# Nanobody substitutions at the surface of a phosphopantetheinyl transferase domain

The target is a protein from Pseudomonadota that contains a 4'-phosphopantetheinyl transferase N-terminal domain, and the sequence used may represent only one domain of it. The binding site lies mainly on β-strands, with contributions from nearby helices and loops.

Target sequence: MQKKSSSSYHAEQVLATMLPSPPFYFEICDTPKDQRALHKSELSLITGASIKRQQDFCTGRFCAHQVLEKMGYKDIPLLADQYGAPLWPSGITGSISHSGGKAAAVAVQKKTFAH

Starting nanobody (VHH): EVQLQASGGGLVQAGGSLRLSCAASGRTSSIYVMAWFRQAPGKEREFVTAILLLFNLKSYTDSVKGRFTISRDNAKNTVYLEMNSLKPEDTAVYYCATMTRPGYVGNPDPSEYDYWGQGTQVTVSS

Structure prediction before any mutation:
Amino acid sequence: MQKKSSSSYHAEQVLATMLPSPPFYFEICDTPKDQRALHKSELSLITGASIKRQQDFCTGRFCAHQVLEKMGYKDIPLLADQYGAPLWPSGITGSISHSGGKAAAVAVQKKTFAH
Amino acid sequence: EVQLQASGGGLVQAGGSLRLSCAASGRTSSIYVMAWFRQAPGKEREFVTAILLLFNLKSYTDSVKGRFTISRDNAKNTVYLEMNSLKPEDTAVYYCATMTRPGYVGNPDPSEYDYWGQGTQVTVSS
Repeated sequence: MQKKSSSSYHAEQVLATMLPSPPFYFEICDTPKDQRALHKSELSLITGASIKRQQDFCTGRFCAHQVLEKMGYKDIPLLADQYGAPLWPSGITGSISHSGGKAAAVAVQKKTFAH
Repeated sequence: EVQLQASGGGLVQAGGSLRLSCAASGRTSSIYVMAWFRQAPGKEREFVTAILLLFNLKSYTDSVKGRFTISRDNAKNTVYLEMNSLKPEDTAVYYCATMTRPGYVGNPDPSEYDYWGQGTQVTVSS
């Protein structure tokens, strides 16, 4: 029995080809970190937090700093908004994830028209 | 150590569809990226698509955007490649590969991938 394409796939193909394909830099850190891994400006973000939360935060920020350094952003503090989301540098979008003393971070440079 | 098993290839007419599978076993907790490469006769192995598993973040080479979709099964160590609107130029042996160390998603350099599956042949006739 022969397979045949359907017209619905053509519309989906056009939409997908219009989206950017940016390079996504990622880092993994599987060695737990403490506050020595933080930028000085970041220290207040863990004030009063449990030891576990401090470790997760520090490991996450260490990982994010390594991603940013790969992208040419050295010594940039990564602060947080009122909901705890990282405030990435202008022109950058990214994400941090932590679990069980490990962390991962990914970031990408926004397109020229992003403001 | 990671073992990869690619399957699902076959012969289809242009405009048709296929679904490839890549099942991972062994030290699967160390896998950060799973990717598909392809190699046509007489050509270099080229990047097709990848997924950064932790973030479900996907990257595609331009020639397959909108036609191919990479996905994963949350309950299994398996990724899929749904290939639609197939063209004769998609004819190749398709390989799955992994990164178990940091890098970037969609890295086109095969030497940056540390484990490889055996290939599965996809043939698209006119």

All structures and binding effects are computed, and experiments might show something different. Residues are numbered sequentially along each chain, without an antibody scheme, and belong to the binder unless marked as the target's.

In the starting model, G103 and V105 of CDR3 form backbone hydrogen bonds with target F26 and F24. Y32, V33, L52 and M99 gather around target F26, while F55 of CDR2 lies across target strand segments S95–S97 and A104–V106. Each design is made from, and compared with, the current lead, the best design up to that point.

## Y104R/V105F

In CDR3, Y104 rests on target Y25, and V105 on target F24 and F26. The pair of substitutions is predicted to be advantageous, and this design becomes the current lead.

R104 reaches target P23 as well as Y25, and F105 keeps the valine's partners. The pose shifts, bringing F55 to target A11, L57 to target L15, and N56 into a hydrogen bond with target E12. Better seating of CDR2 may explain the gain, but neither substitution can be credited alone.

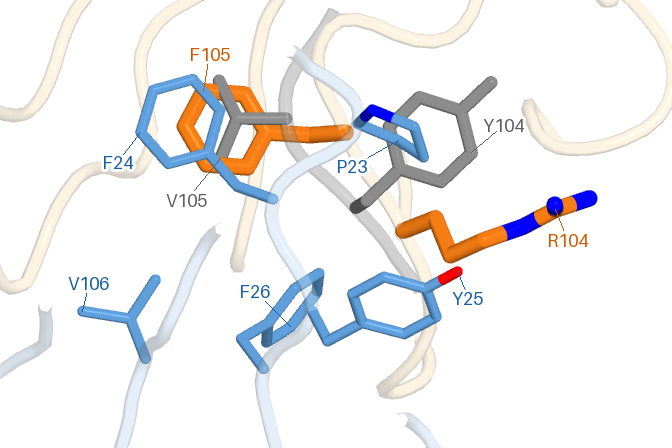
Y104R/V105F near target P23–F26, with the old binder laid onto the new pose, old side chains in gray, new ones in orange and target residues in blue. Throughout, dashed lines are the polar contacts of just the one model drawn; only those that persist from model to model count as bonds in the text.

## N56G

N56 in CDR2 contacts target K4 and hydrogen-bonds to target E12. The calculation disfavors glycine here, so asparagine stays. G56 only grazes target E12, the pose shifts, and F55 leaves target A11. The amide may help position the loop against the target helix.

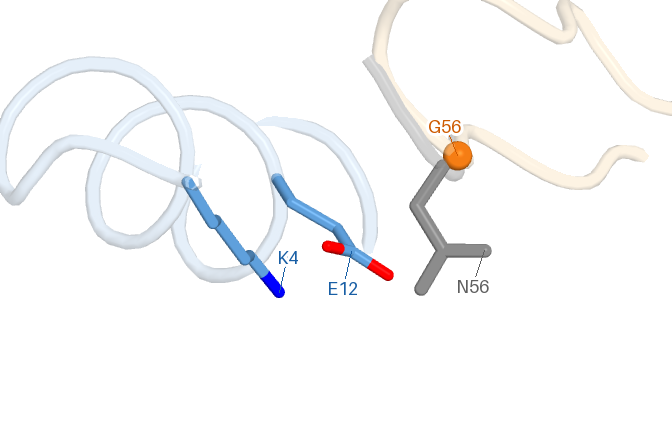
N56G beside target K4 and E12.

## G103W

G103 in CDR3 pairs with target F26 through the backbone. Tryptophan is predicted to be damaging, and the current lead is unchanged.

W103 keeps the backbone bond and adds contacts with target Y25 and K70, while R104 gains a hydrogen bond to target Y25. However, F55 loses target A11 and N56 its bond to target E12, so costs in CDR2 may outweigh the local gains.

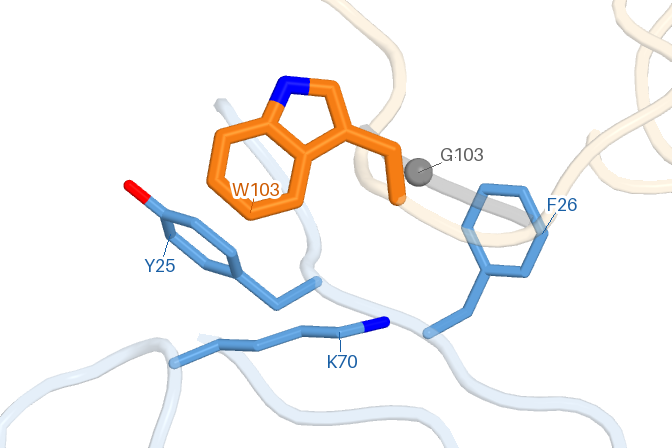
G103W with target Y25, F26 and K70.

## R104W

R104 lies along target P23 and Y25. Its replacement by tryptophan is disfavored by the calculation and is not kept. The indole retains both partners and adds target F24, but L57 loses target V106 and P102 loses target F26. The rigid ring may be accommodated at the expense of packing elsewhere.

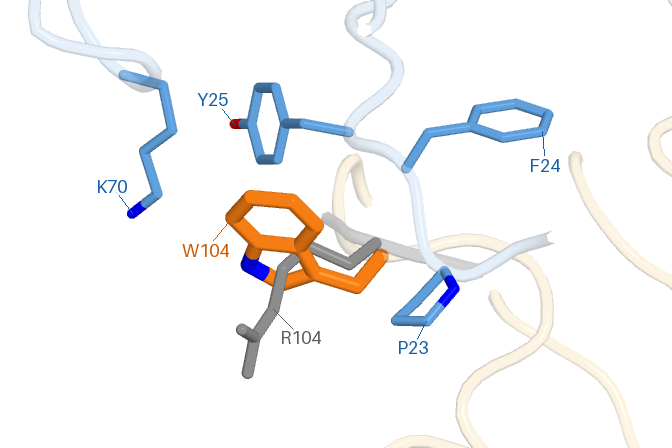
R104W among target P23, F24, Y25 and K70.

## L54K/F105I

L54 in CDR2 makes a backbone hydrogen bond to target S8, and F105 sits against target F24 and F26. Together the substitutions are predicted to be severely damaging, and both are dropped.

K54 meets target A104, I105 keeps the phenylalanine's partners, and contacts with target A11 and I28 are lost elsewhere. A charge beside a nonpolar patch could be costly, as could the missing ring, but the effects cannot be separated.

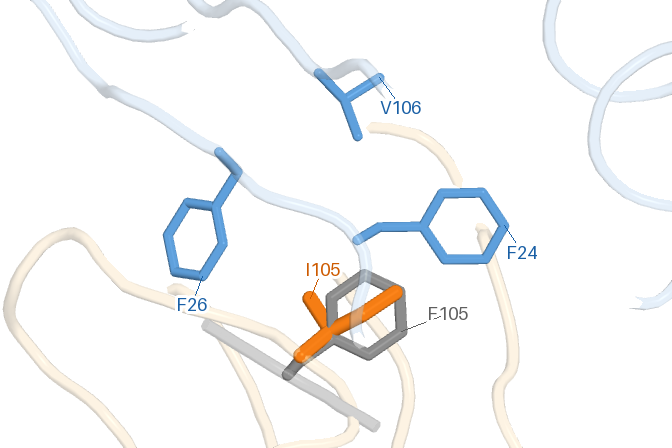
F105I against target F24, F26 and V106.

## P102G

P102 in CDR3 covers target F26, E27 and I28. Glycine is disfavored by the calculation, so proline remains. G102 makes only glancing contact with the strand, although the S29 backbone gains a hydrogen bond to target K102. Proline probably supplies both packing surface and rigidity next to the paired backbones.

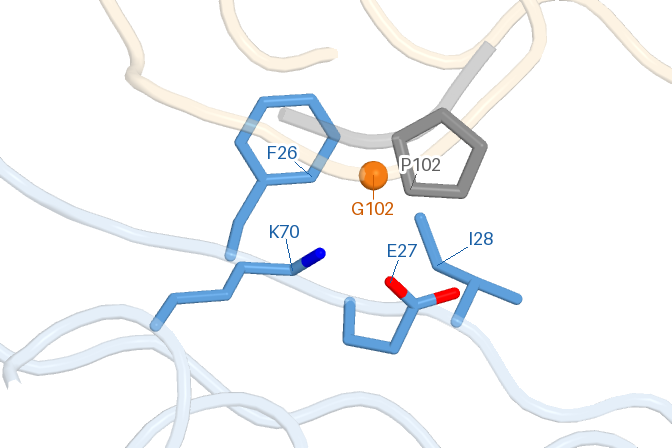
P102G alongside target F26, E27 and I28.

## L54W/G103W

Both existing residues act through their backbones, L54 bonding to target S8 and G103 to target F26. The calculation favors the double substitution, which becomes the current lead.

W54 spreads over target I28, S97–S99 and K102–A104, and hydrogen-bonds to target S97. W103 again contacts target Y25 and K70, and the CDR2 losses seen with G103W recur. Because G103W alone is disfavored, the gain points to L54W, whose broad indole seems to cover strand surface beyond leucine's reach. Whether W103 helps in this setting is untested.

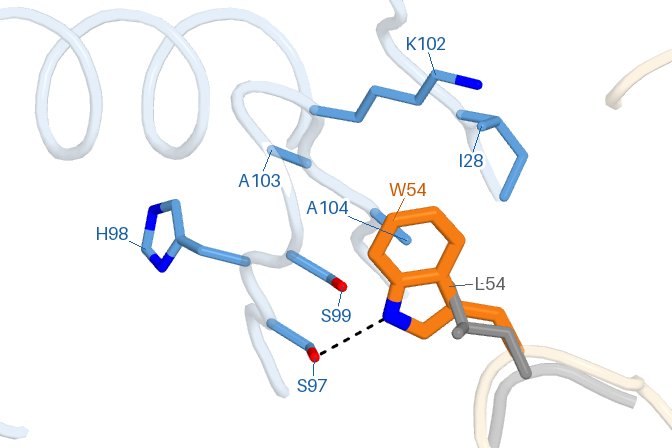
L54W with target I28, S97–S99 and K102–A104.

## W54L/F105V

W54 spans the target strands around S97, while F105 contacts target F24 and bonds to its backbone. Restoring both starting residues is predicted to be highly damaging, and the current lead stands.

The model finds no reliable pose, so there are no new contacts to interpret. Loss of two aromatic surfaces is a plausible cause, though the starting design does dock with these smaller residues.

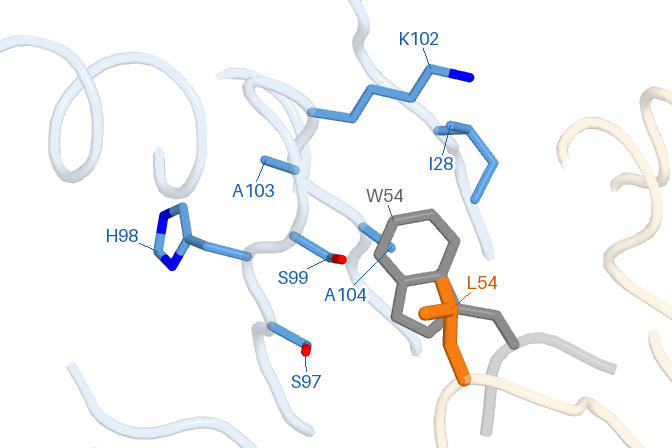
The W54L site with target I28, S97–S99 and K102–A104.

## R104Q/G106V

R104 touches target P23 and hydrogen-bonds to target Y25, whereas G106, also in CDR3, has no steady partner. This design is strongly disfavored by the calculation and is set aside.

Q104 keeps the packing without the hydrogen bond, V106 just brushes target F24, and L57 loses target V106. The missing bond may matter, or valine may restrict a loop shape that glycine allows.

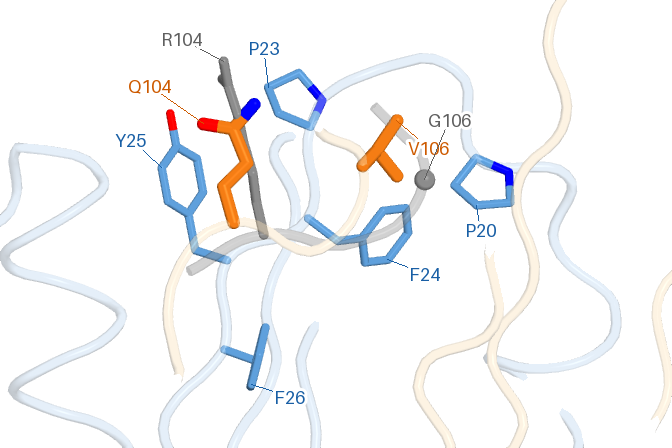
R104Q/G106V near target P20 and P23–F26.

## N107G

N107 in CDR3 makes only marginal contact with target P23. Removing its side chain is predicted to be advantageous, and G107 enters the current lead.

Glycine is just as peripheral, so its own contacts do not explain the result. Elsewhere, L57 and S59 gain target F24, while L57 leaves target A16 and W103 leaves target Y25. Extra backbone freedom may let the loops settle more comfortably.

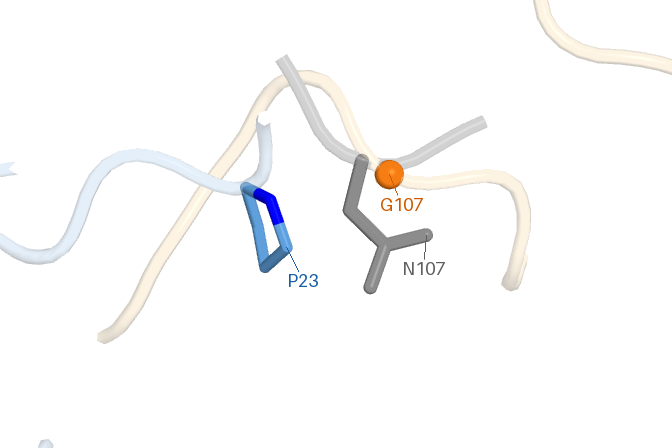
N107G next to target P23.

## W54I

W54 contacts target I28, S97–S99 and K102–A104, with a hydrogen bond to target S97. The calculation strongly disfavors isoleucine, and tryptophan is retained. I54 reaches only target I28 and A104 and lacks the bond. This single substitution suggests that hydrophobicity alone cannot replace the indole's breadth and polar contact.

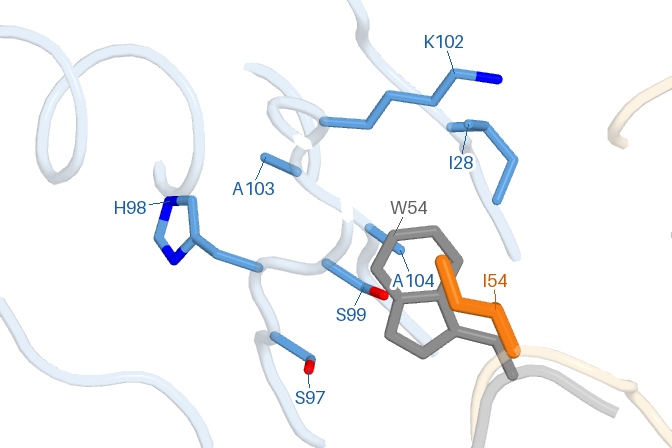
W54I facing target I28, S97–S99 and K102–A104.

## F55Y/S59M

In CDR2, F55 lies against target A11, S95, S97 and A104–V106, and S59 touches target F24. The combination is predicted to be severely damaging and is not carried forward. No dependable pose emerges. Either larger side chain might crowd the interface, but this design cannot show which.

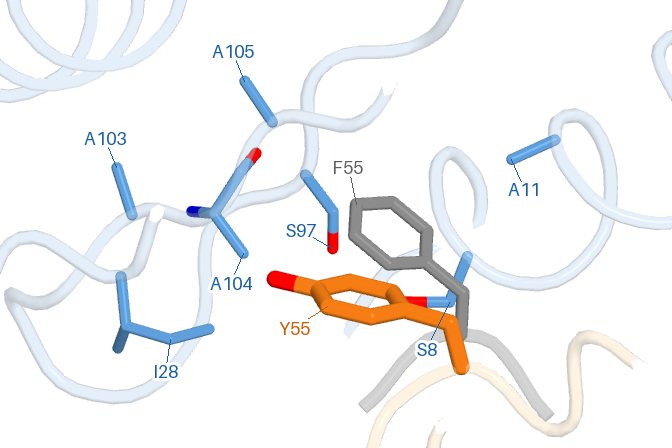
F55Y, with the variant laid onto the earlier design's pose, near target S8, A11, S97 and A103–A105.

## F55W/R104Y

F55 occupies the patch around target S97 and A104–V106, while R104 engages target P23 and Y25. These substitutions are strongly disfavored by the calculation, leaving the current lead in place.

The pose is again uncertain. Tryptophan may be too large for position 55, and tyrosine may forfeit arginine's hydrogen bond, but neither explanation is tested separately.

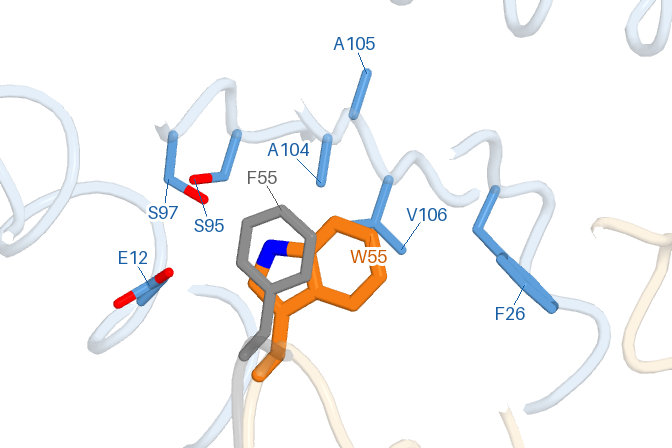
The F55W site with target E12, F26, S95, S97 and A104–V106.

## F55Y

This substitution adds only a hydroxyl to F55, whose ring sits between target A11 and the strands. It is predicted to be damaging, so phenylalanine stays.

Y55 hydrogen-bonds to the backbone of target S95, S97 and A104, but loses packing against target A11 and S95. The new bonds may not repay the cost of stripping water from the hydroxyl and fitting it in. The larger penalty for F55Y/S59M suggests that methionine adds harm in that pair.

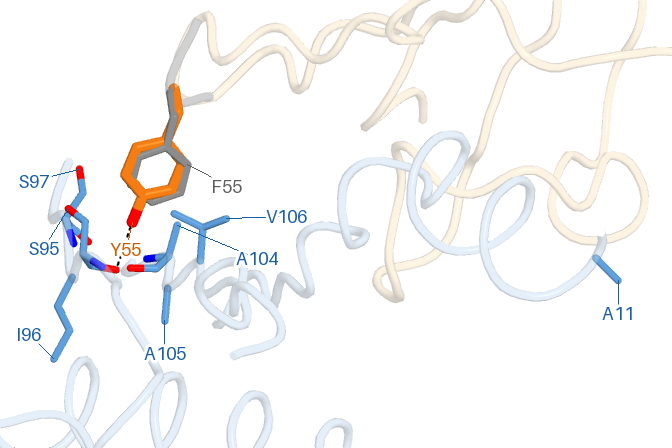
F55Y amid target A11, S95–S97 and A104–V106.

## L52T/G106D

L52 in CDR2 bridges target F26 and V106, and G106 lightly touches target P22 and P23. The calculation strongly disfavors this design, and neither substitution is kept.

The binder cannot be placed with confidence. Threonine may weaken a hydrophobic bridge, while aspartate may constrain CDR3 or bring charge too near the target prolines.

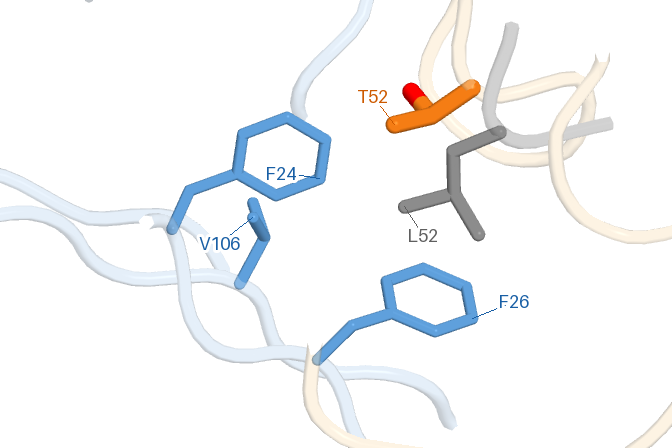
The L52T site with target F24, F26 and V106.

## The resulting design and the target's preferences

The best design overall carries L54W/G103W/Y104R/V105F/N107G. The calculation strongly favors it over the start and models its interface with confidence.

Final sequence: EVQLQASGGGLVQAGGSLRLSCAASGRTSSIYVMAWFRQAPGKEREFVTAILLWFNLKSYTDSVKGRFTISRDNAKNTVYLEMNSLKPEDTAVYYCATMTRPWRFGGPDPSEYDYWGQGTQVTVSS

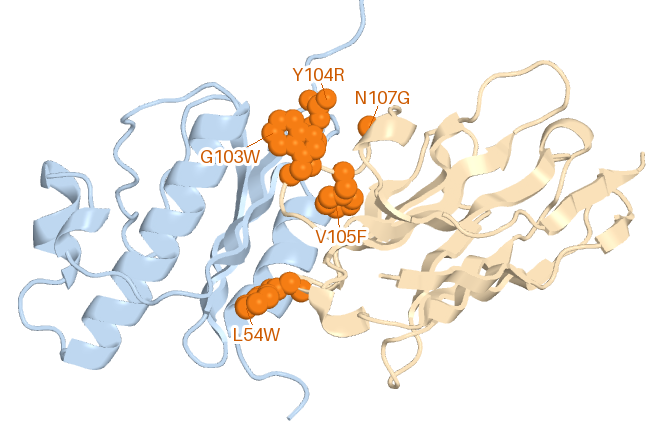
The whole final complex, with the target in pale blue, the binder in pale orange and side chains that differ from the start as orange spheres.

The predictions favor a CDR2 that covers the target strands with closely fitting aromatic rings: tryptophan at 54, for breadth and a hydrogen bond to target S97, and phenylalanine at 55. Asparagine is preferred to glycine at 56 and bonds to target E12 in the final model. Y32, V33, L52, L57 and M99 provide largely nonpolar packing around target F24, F26 and V106, although none is tested alone.

In CDR3, the favored arrangement keeps backbone bonds from positions 103 and 105 to target F26 and F24, with proline at 102 and glycine at 107. Arginine is preferred to tryptophan at 104, whereas support for F105 and G106 comes only from paired substitutions.

The predictions argue against smaller aliphatic residues at 54, a hydroxyl at 55 and glycine at 102, and less certainly against a polar residue at 52 or a side chain at 106. Added contacts alone are a poor guide on this surface, since several designs gain them locally while losing established packing elsewhere.